Interviewer: The target is the pentapeptide repeat-containing protein from unclassified Mesorhizobium.
Target sequence: MDFKIVQFGCIWVLFASALTDANAFDQSSVDLLTTKKTCQNCDLSGAMLADVYLPGAILTDANLKGAHLKGANLGFANFNGAELAGADLSGVVLTNANFSKADLSNANMSYASLHGADLTGAVLIGTNLRDAHLEYVKFKGADLNKTDLTGAMNLDAKQLAEAKLCDTTMPDGHKDNSGC
Starting binder: QEDRKRRKEKREKIWKAAREIAKELQKNGDDLDEEEIEKIRERIEEIREEAEDVKSPHLTELIDALEDYVEDLSQ

The predicted pose of the binder on its target:
């Protein structure tokens, strides 16, 4: 059967079915995460995890590059050392999550709830934090090069005192180059 | 106003306590015995009771997440 025969919403369904085989190994890591709430050092790159409810999940050193986590609830999850470059974390609940030493380069964290999150030593180069909730976030040693904080809420200037700011867009929209 | 300052300080103290519980669970969650789990459950209940006065939705979210995690450990 030719995919051209299925022309409307069904076309995407058939492509999704074909793509399911291409993601079989990611599905086993996703299944482990969703049943055991732990997937340390595992490969979740590109995983489809939108809207999952996994508070406290242990994802240390996990590969989450390009993962789709939009709308998930990952409160106090442990992402220590995780690779999250290019991940979509928009609107995610990340209250008190541990991102220490994580790589969040070019991730989308717009509108994320990060109250109390630990970003100590995290790489946030090019990260989108527009309109994120940043009360009590720890940024000590974090690299905020080219990070976009436009509209970020409840960010106290003292939180950024020990972060690297270079070409960083601040909550009011101005650029900060103090750490270049 | 003094009442707003007092409420903010109380909220911050409750947040600090909740973060300490979260750190303990992140570090030791799989290794806790039943007695340790019950003590953590009691600490979470105390924080929830104190949090009723401060009306912080994000704090409530964290407390809910902590309770859910602890309930999963006791299965």
């Amino acid at each position: 059967m030719d995919f051209k025969i299925v022309q409307f919403g069904c076309i995407w369904v058939l492509f999704a079915s074909a793509l399911t085989d291409a993601n079989a190994f990611d599905q086993s890591s996703v299944d482990l995460l969703t049943t055991k709430k732990t997937c340390q050092n595992c490969d979740l790159s590109g995983a489809m995890l939108a809207d999952v409810y996994l508070p406290g999940a242990i994802l240390t050193d996990a590969n989450l590059k390009g993962a789709h986590l939009k709308g998930a609830n990952l409160g106090f999850a442990n992402f220590n050392g995780a690779e999250l470059a290019g991940a979509d974390l928009s609107g995610v609940v990340l209250t008190n999550a541990n991102f220490s030493k994580a790589d969040l380069s070019n991730a989308n964290m717009s509108y994320a709830s990060l109250h109390g999150a630990d970003l100590t030593g995290a790489v946030l180069i090019g990260t989108n934090l527009r309109d994120a909730h940043l009360e009590y976030v720890k940024f000590k040693g974090a690299d905020l090069n080219k990070t976009d904080l436009t509209g970020a809420m409840n960010l106290d200037a003292k939180q950024l005192a020990e972060a690297k700011l270079c070409d960083t867009t601040m909550p009011d929209g101005h650029k900060d180059n103090s750490g270049c | 106003q003094e009442d707003r300052k007092r409420r903010k300080e109380k909220r911050e103290k409750i947040w600090k306590a909740a973060r300490e519980i979260a750190k303990e669970l992140q570090k030791n969650g799989d290794d806790l015995d039943e007695e340790e789990i019950e003590k953590i459950r009691e600490r979470i209940e105390e924080i929830r009771e104190e949090a009723e006065d401060v009306k912080s939705p994000h704090l409530t979210e964290l407390i809910d997440a902590l309770e859910d995690y602890v309930e999963d450990l006791s299965q």
Nothing discussed here has been made or tested in a laboratory; every structure and every effect on binding is a computer prediction. The starting binder is the first incumbent. Round one is E to L at position 45, in the binder's helix 2. Say whether this mutation raises binding.

Designer: It doesn't; predicted binding is flat, and the incumbent stays. The binder's E45 has no steady contact with the target, and neither does L45. Swapping a charged side chain for a greasy one probably matters little to binding where neither meets the target.

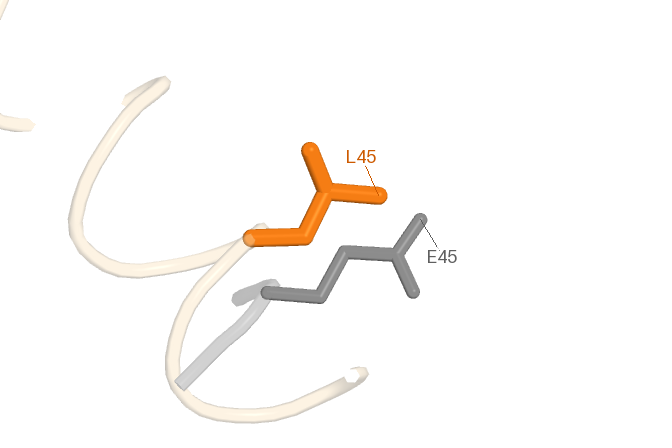
E to L at position 45, with the old side chain in gray and the new one in orange; no target residue is close enough to be drawn. Each close-up shows one of several predicted models, with close polar atoms joined by dashes; the discussion ignores those that don't recur across predictions.

Interviewer: Round two pairs two mutations in the binder's helix 1: R to Q at position 19 and Q to K at position 26. Would you expect the pair to help this binder engage the target?

Designer: No, the pair is predicted to hinder engagement, so the incumbent stays. In it, the binder's R19 lies against the target's N96, while Q26 rests on the target's F76 and its side chain hydrogen-bonds to that residue's backbone. The model finds no reliable pose for the double mutant, so its new contacts can't be read. Nor can the blame be divided between the two mutations.

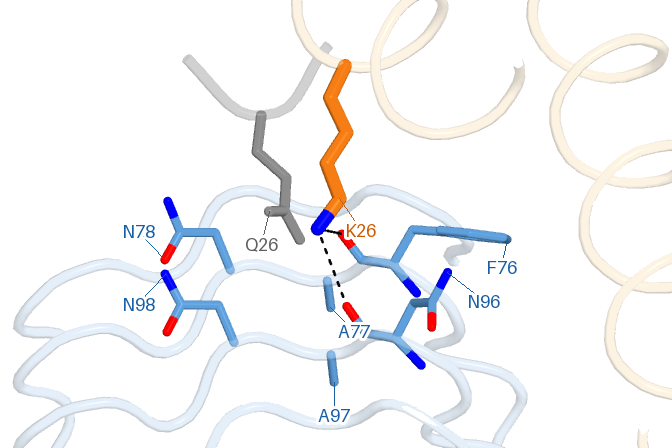
Q to K at position 26, shown near target residues F76, A77, N78 and N96.

Interviewer: Round three again has R to Q at position 19, now with H to Y at position 58 in the binder's helix 3. I was wondering whether you might tell me if this pair makes the binder a weaker binder of the target.

Designer: Not weaker; stronger, in fact, by prediction. Both mutations carry forward in a new incumbent. The old H58 hydrogen-bonds to the target's S113 and touches its H115. Y58 keeps H115, adds contact with the target's E135 and Y136, and hydrogen-bonds to Y136. Q19 now hydrogen-bonds to the target's N96. The larger aromatic ring at 58 may help by covering more surface, but the whole pose shifts and neither mutation is tested alone, so the credit stays shared.

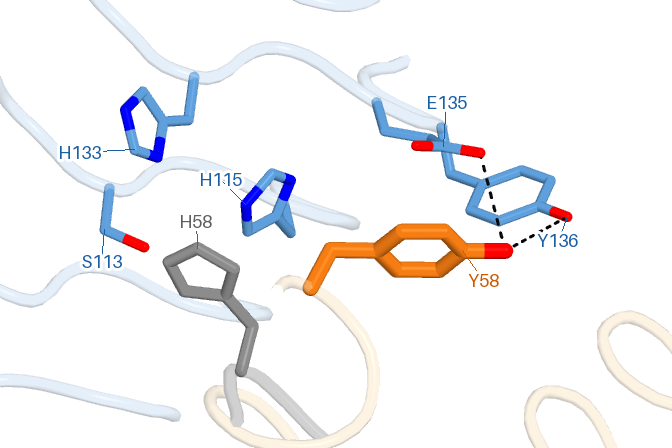
H to Y at position 58, shown near target residues S113, H115, E135 and Y136.

Interviewer: Round four takes Q to M at position 26 together with L to F at position 66, in helices 1 and 3 of the binder. Say whether that raises binding.

Designer: It doesn't; it lowers predicted binding by a wide margin, and the incumbent stays. Before the change, the binder's Q26 hydrogen-bonds to the backbone of the target's F76, and L66 rests against the same F76. Methionine's side chain can't replace that hydrogen bond in kind, which may be part of the trouble. Without a dependable pose, though, the two mutations can't be separated.

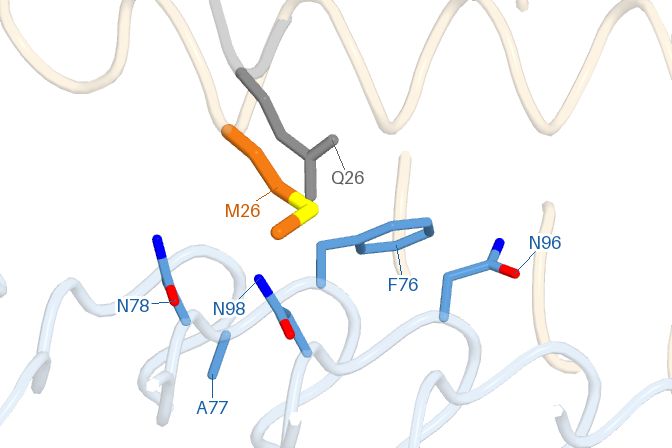
Q to M at position 26, shown near target residues F76, A77, N78 and N96.

Interviewer: Round five is A to S at position 22, in the binder's helix 1. Would you expect this mutation to help the binder engage the target?

Designer: Yes, it should help, according to the predictions, and S22 joins the incumbent. A22 only touches the target's F76. S22 keeps that contact, reaches the target's N96 and hydrogen-bonds to it. The likely benefit is a small polar group beside a polar asparagine. The pose also moves: the binder's Q19 gives up its hydrogen bond to N96 and gains one to the backbone of the target's G116.

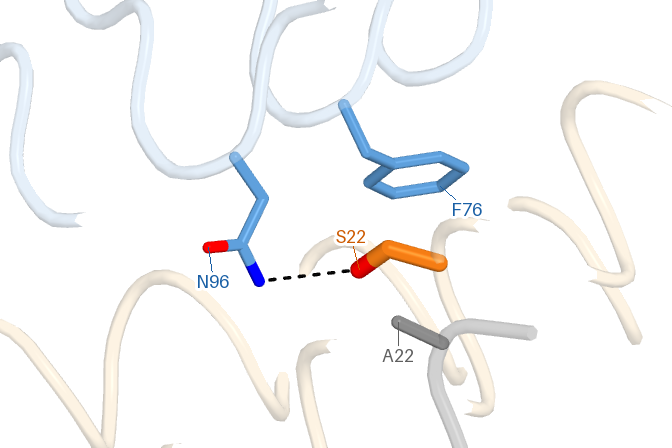
A to S at position 22, shown near target residues F76 and N96.

Interviewer: Round six is Q to R at position 19, which puts the starting residue back. I was wondering whether you might tell me if it makes this a weaker binder of the target.

Designer: Not weaker; stronger again, as modelled, and R19 returns to the incumbent. Both side chains lie against the target's N96. Arginine loses glutamine's hydrogen bond to the backbone of the target's G116 and sits near the target's K138, a like charge. On paper that looks like a poor trade, so the listed contacts don't explain the gain.

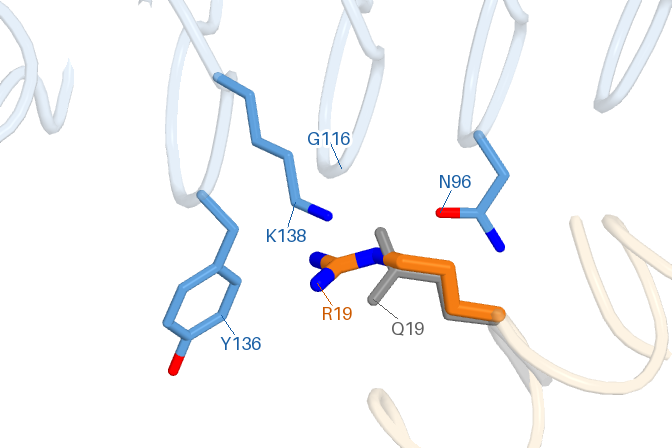
Q to R at position 19, shown near target residues N96, G116, Y136 and K138.

Interviewer: Round seven is Q to K at position 26, this time alone. Say whether it raises binding.

Designer: It doesn't; predicted binding falls a long way, and the incumbent keeps Q26. In the incumbent, that side chain hydrogen-bonds to the backbone of the target's F76, A77 and N96, and lies against F76 and N78. The lysine version yields no trustworthy pose. A charged side chain probably can't stand in for the neutral glutamine amid those contacts, and here nothing else changes to share the blame.

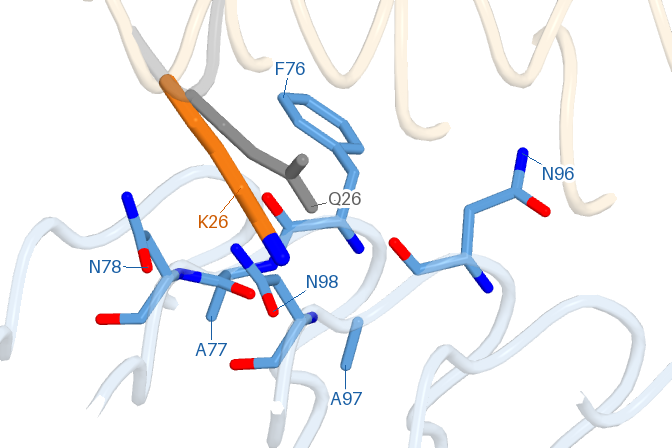
Q to K at position 26, laid onto the earlier design's pose near target residues F76, A77, N78 and N96.

Interviewer: Round eight is D to T at position 72, in the binder's helix 3. Would you expect this mutation to help the binder engage the target?

Designer: No, it is expected to hinder engagement, so D72 stays in the incumbent. D72 forms a salt bridge with the target's K37, whereas T72 hardly reaches that lysine. Losing a negative charge opposite a positive one is the likeliest reason. Elsewhere, the binder's R19 loses its contact with the target's N96, and Q26 loses a hydrogen bond to N96's backbone.

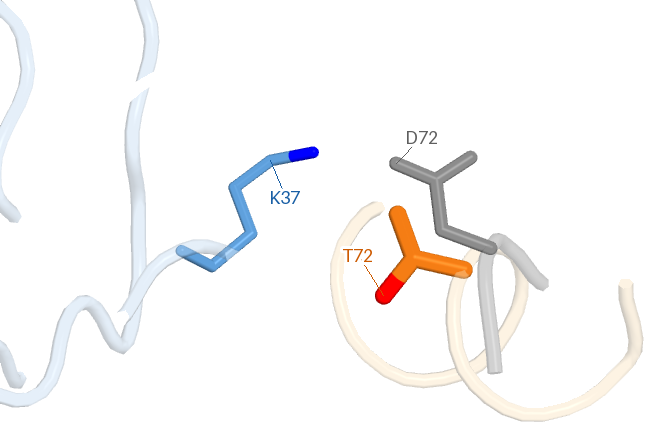
D to T at position 72, shown near target residue K37.

Interviewer: Round nine combines Q to K at position 26 with R to K at position 41, in the binder's helix 2. I was wondering whether you might tell me if the pair makes this a weaker binder of the target.

Designer: Yes, a much weaker binder, by prediction, and the incumbent is unchanged. R41 has no steady contact with the target, while Q26 has the same hydrogen bonds as in round seven. That round shows the lysine at 26 is enough for a large predicted loss by itself. What K41 adds is unknown, since this pair gives no reliable pose either.

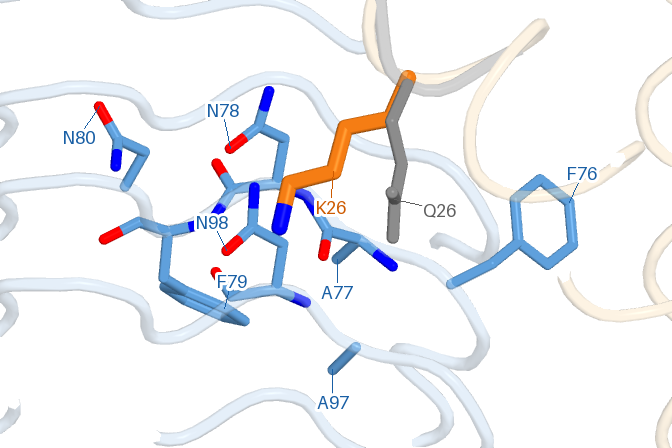
Q to K at position 26, laid onto the earlier design's pose near target residues F76, A77 and N78.

Interviewer: Round ten is W to N at position 15, in the binder's helix 1. Say whether it raises binding.

Designer: It doesn't; it lowers predicted binding severely, and W15 stays. The tryptophan lies across the target's T95, H115 and Y136, but N15 keeps only Y136. A small polar side chain probably can't cover what the broad aromatic one does. A few contacts appear elsewhere, such as the binder's L62 on the target's N96, but they don't make up for it.

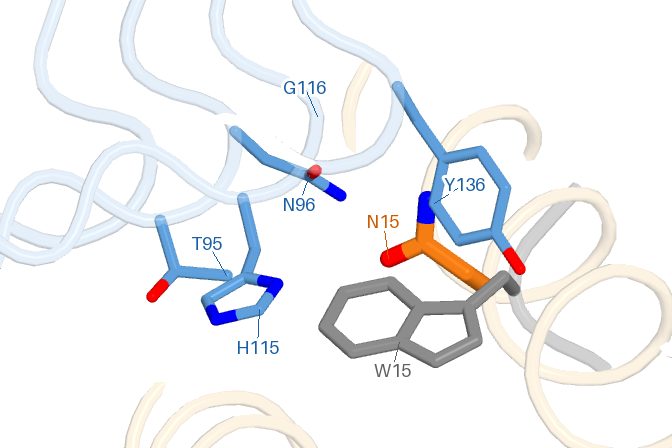
W to N at position 15, shown near target residues T95, H115, G116 and Y136.

Interviewer: Round eleven is E to V at position 12, also in helix 1. Would you expect this mutation to help the binder engage the target?

Designer: No, it should hinder engagement, the predictions say, so E12 stays. The glutamate lies against the target's Y136, and the valine scarcely meets it. Valine is shorter, so lost reach is the plausible cause.

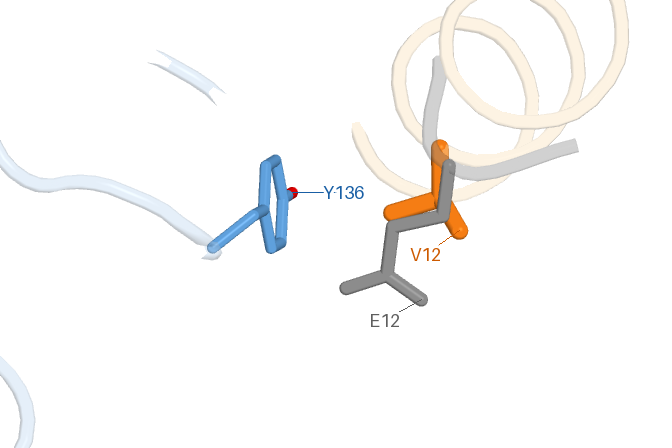
E to V at position 12, shown near target residue Y136.

Interviewer: Round twelve is A to T at position 18, one more helix 1 position. I was wondering whether you might tell me if it makes this a weaker binder of the target.

Designer: Not weaker; stronger, in the predictions, and T18 enters the incumbent. A18 hardly meets the target's N96. T18 hydrogen-bonds to N96 through both its side chain and its own backbone. As at position 22, a small hydroxyl side chain seems to suit this asparagine. The binder's R19 also gains contact with the target's Y136.

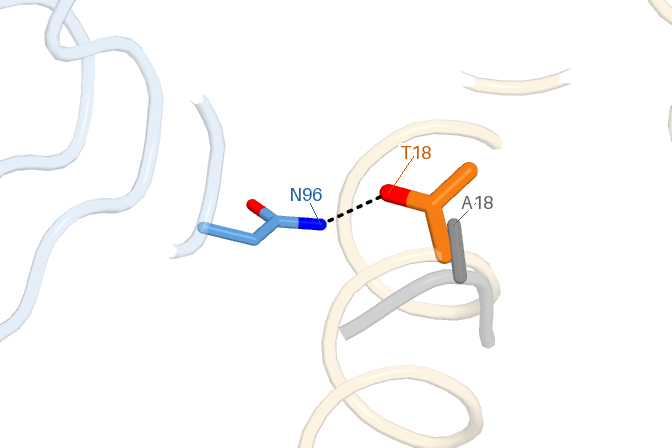
A to T at position 18, shown near target residue N96.

Interviewer: Round thirteen joins R to Q at position 19 with D to T at position 72. Say whether that raises binding.

Designer: It doesn't; predicted binding drops sharply, and the incumbent stays. R19 touches the target's N96, G116 and Y136, while Q19 keeps only N96, through a hydrogen bond. D72 by now scarcely meets the target's K37, and T72 leans on the target's P55 instead. The pose shifts, and the binder's R11 loses its salt bridge with the target's E135. This round can't say which mutation does more harm.

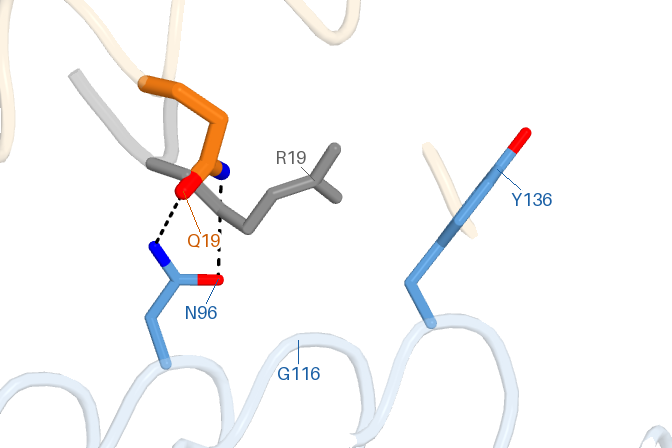
R to Q at position 19, shown near target residues N96, G116 and Y136.

Interviewer: Round fourteen keeps R to Q at position 19 and adds E to V at position 61, in the binder's helix 3. Would you expect the pair to help this binder engage the target?

Designer: No, it should hinder engagement badly, as computed, and neither mutation is kept. R19 has the three contacts just described, and E61 lies against the target's V93. The double mutant has no pose worth reading, so the separate effect of V61 stays unknown.

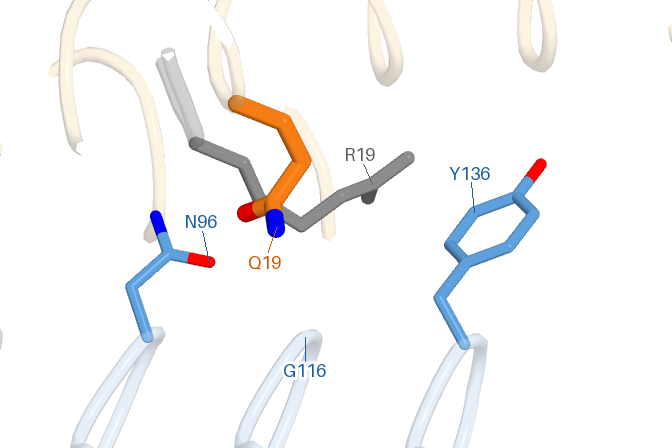
R to Q at position 19, in the pair with E to V at position 61, near target residues N96, G116 and Y136.

Interviewer: Round fifteen is R to Q at position 19 alone. I was wondering whether you might tell me if it makes this a weaker binder of the target.

Designer: Yes, a far weaker binder, by prediction, so R19 stays. With nothing else changed, the loss belongs to this mutation. Glutamine is shorter and uncharged, and may not cover the target's N96, G116 and Y136 as arginine does, though no reliable pose confirms it.

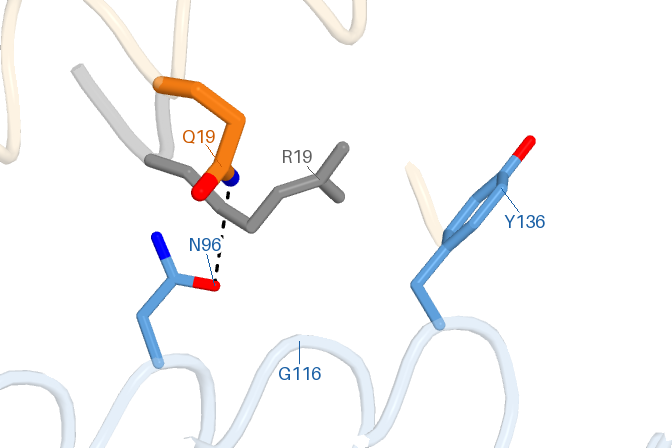
R to Q at position 19, made alone, near target residues N96, G116 and Y136.

Interviewer: So which design stands at the end?

Designer: The incumbent from round twelve. It differs from the start by T18, S22 and Y58, and is predicted to bind far better.
Final binder: QEDRKRRKEKREKIWKATREISKELQKNGDDLDEEEIEKIRERIEEIREEAEDVKSPYLTELIDALEDYVEDLSQ

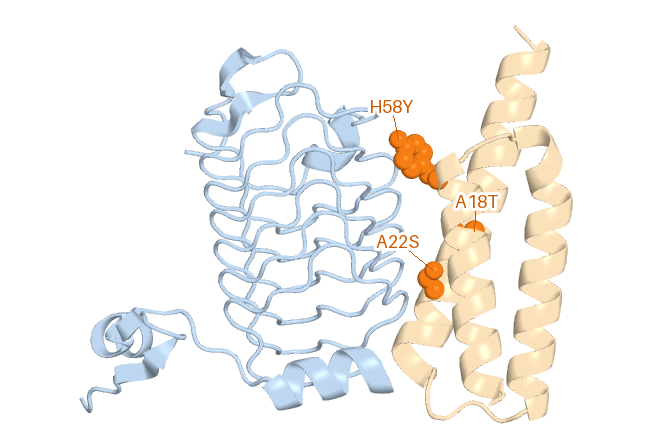
The whole final complex, with the target in pale blue, the binder in pale orange and the side chains that differ from the start as orange spheres.

Interviewer: What does this target want from a binder?

Designer: The predictions favor a helix 1 that meets the target's N96 with small hydroxyl side chains, T18 and S22, and keeps Q26 hydrogen-bonded to the backbone around the target's F76. Lysine at 26 is predicted to be very costly; methionine fares badly too, though only alongside another mutation. W15 should stay broad and aromatic over the target's T95, H115 and Y136, and E12 should stay long enough to reach Y136.

Arginine is the better choice at 19 in both direct comparisons. Glutamine there appears in one improved pair, so its cost may depend on its surroundings. On helix 3, Y58 looks favorable beside the target's histidines, but it arrives with another mutation and is never isolated. An acid at 72 suits the target's K37, at least before T18 is present; afterwards that contact is faint. Around the target's F76, the binder's L25, L62, L66 and Y69 supply greasy contact, though only L66 is ever changed, and never alone. Above all, avoid trading the broad W15 for something small and polar, or putting a charge in place of Q26.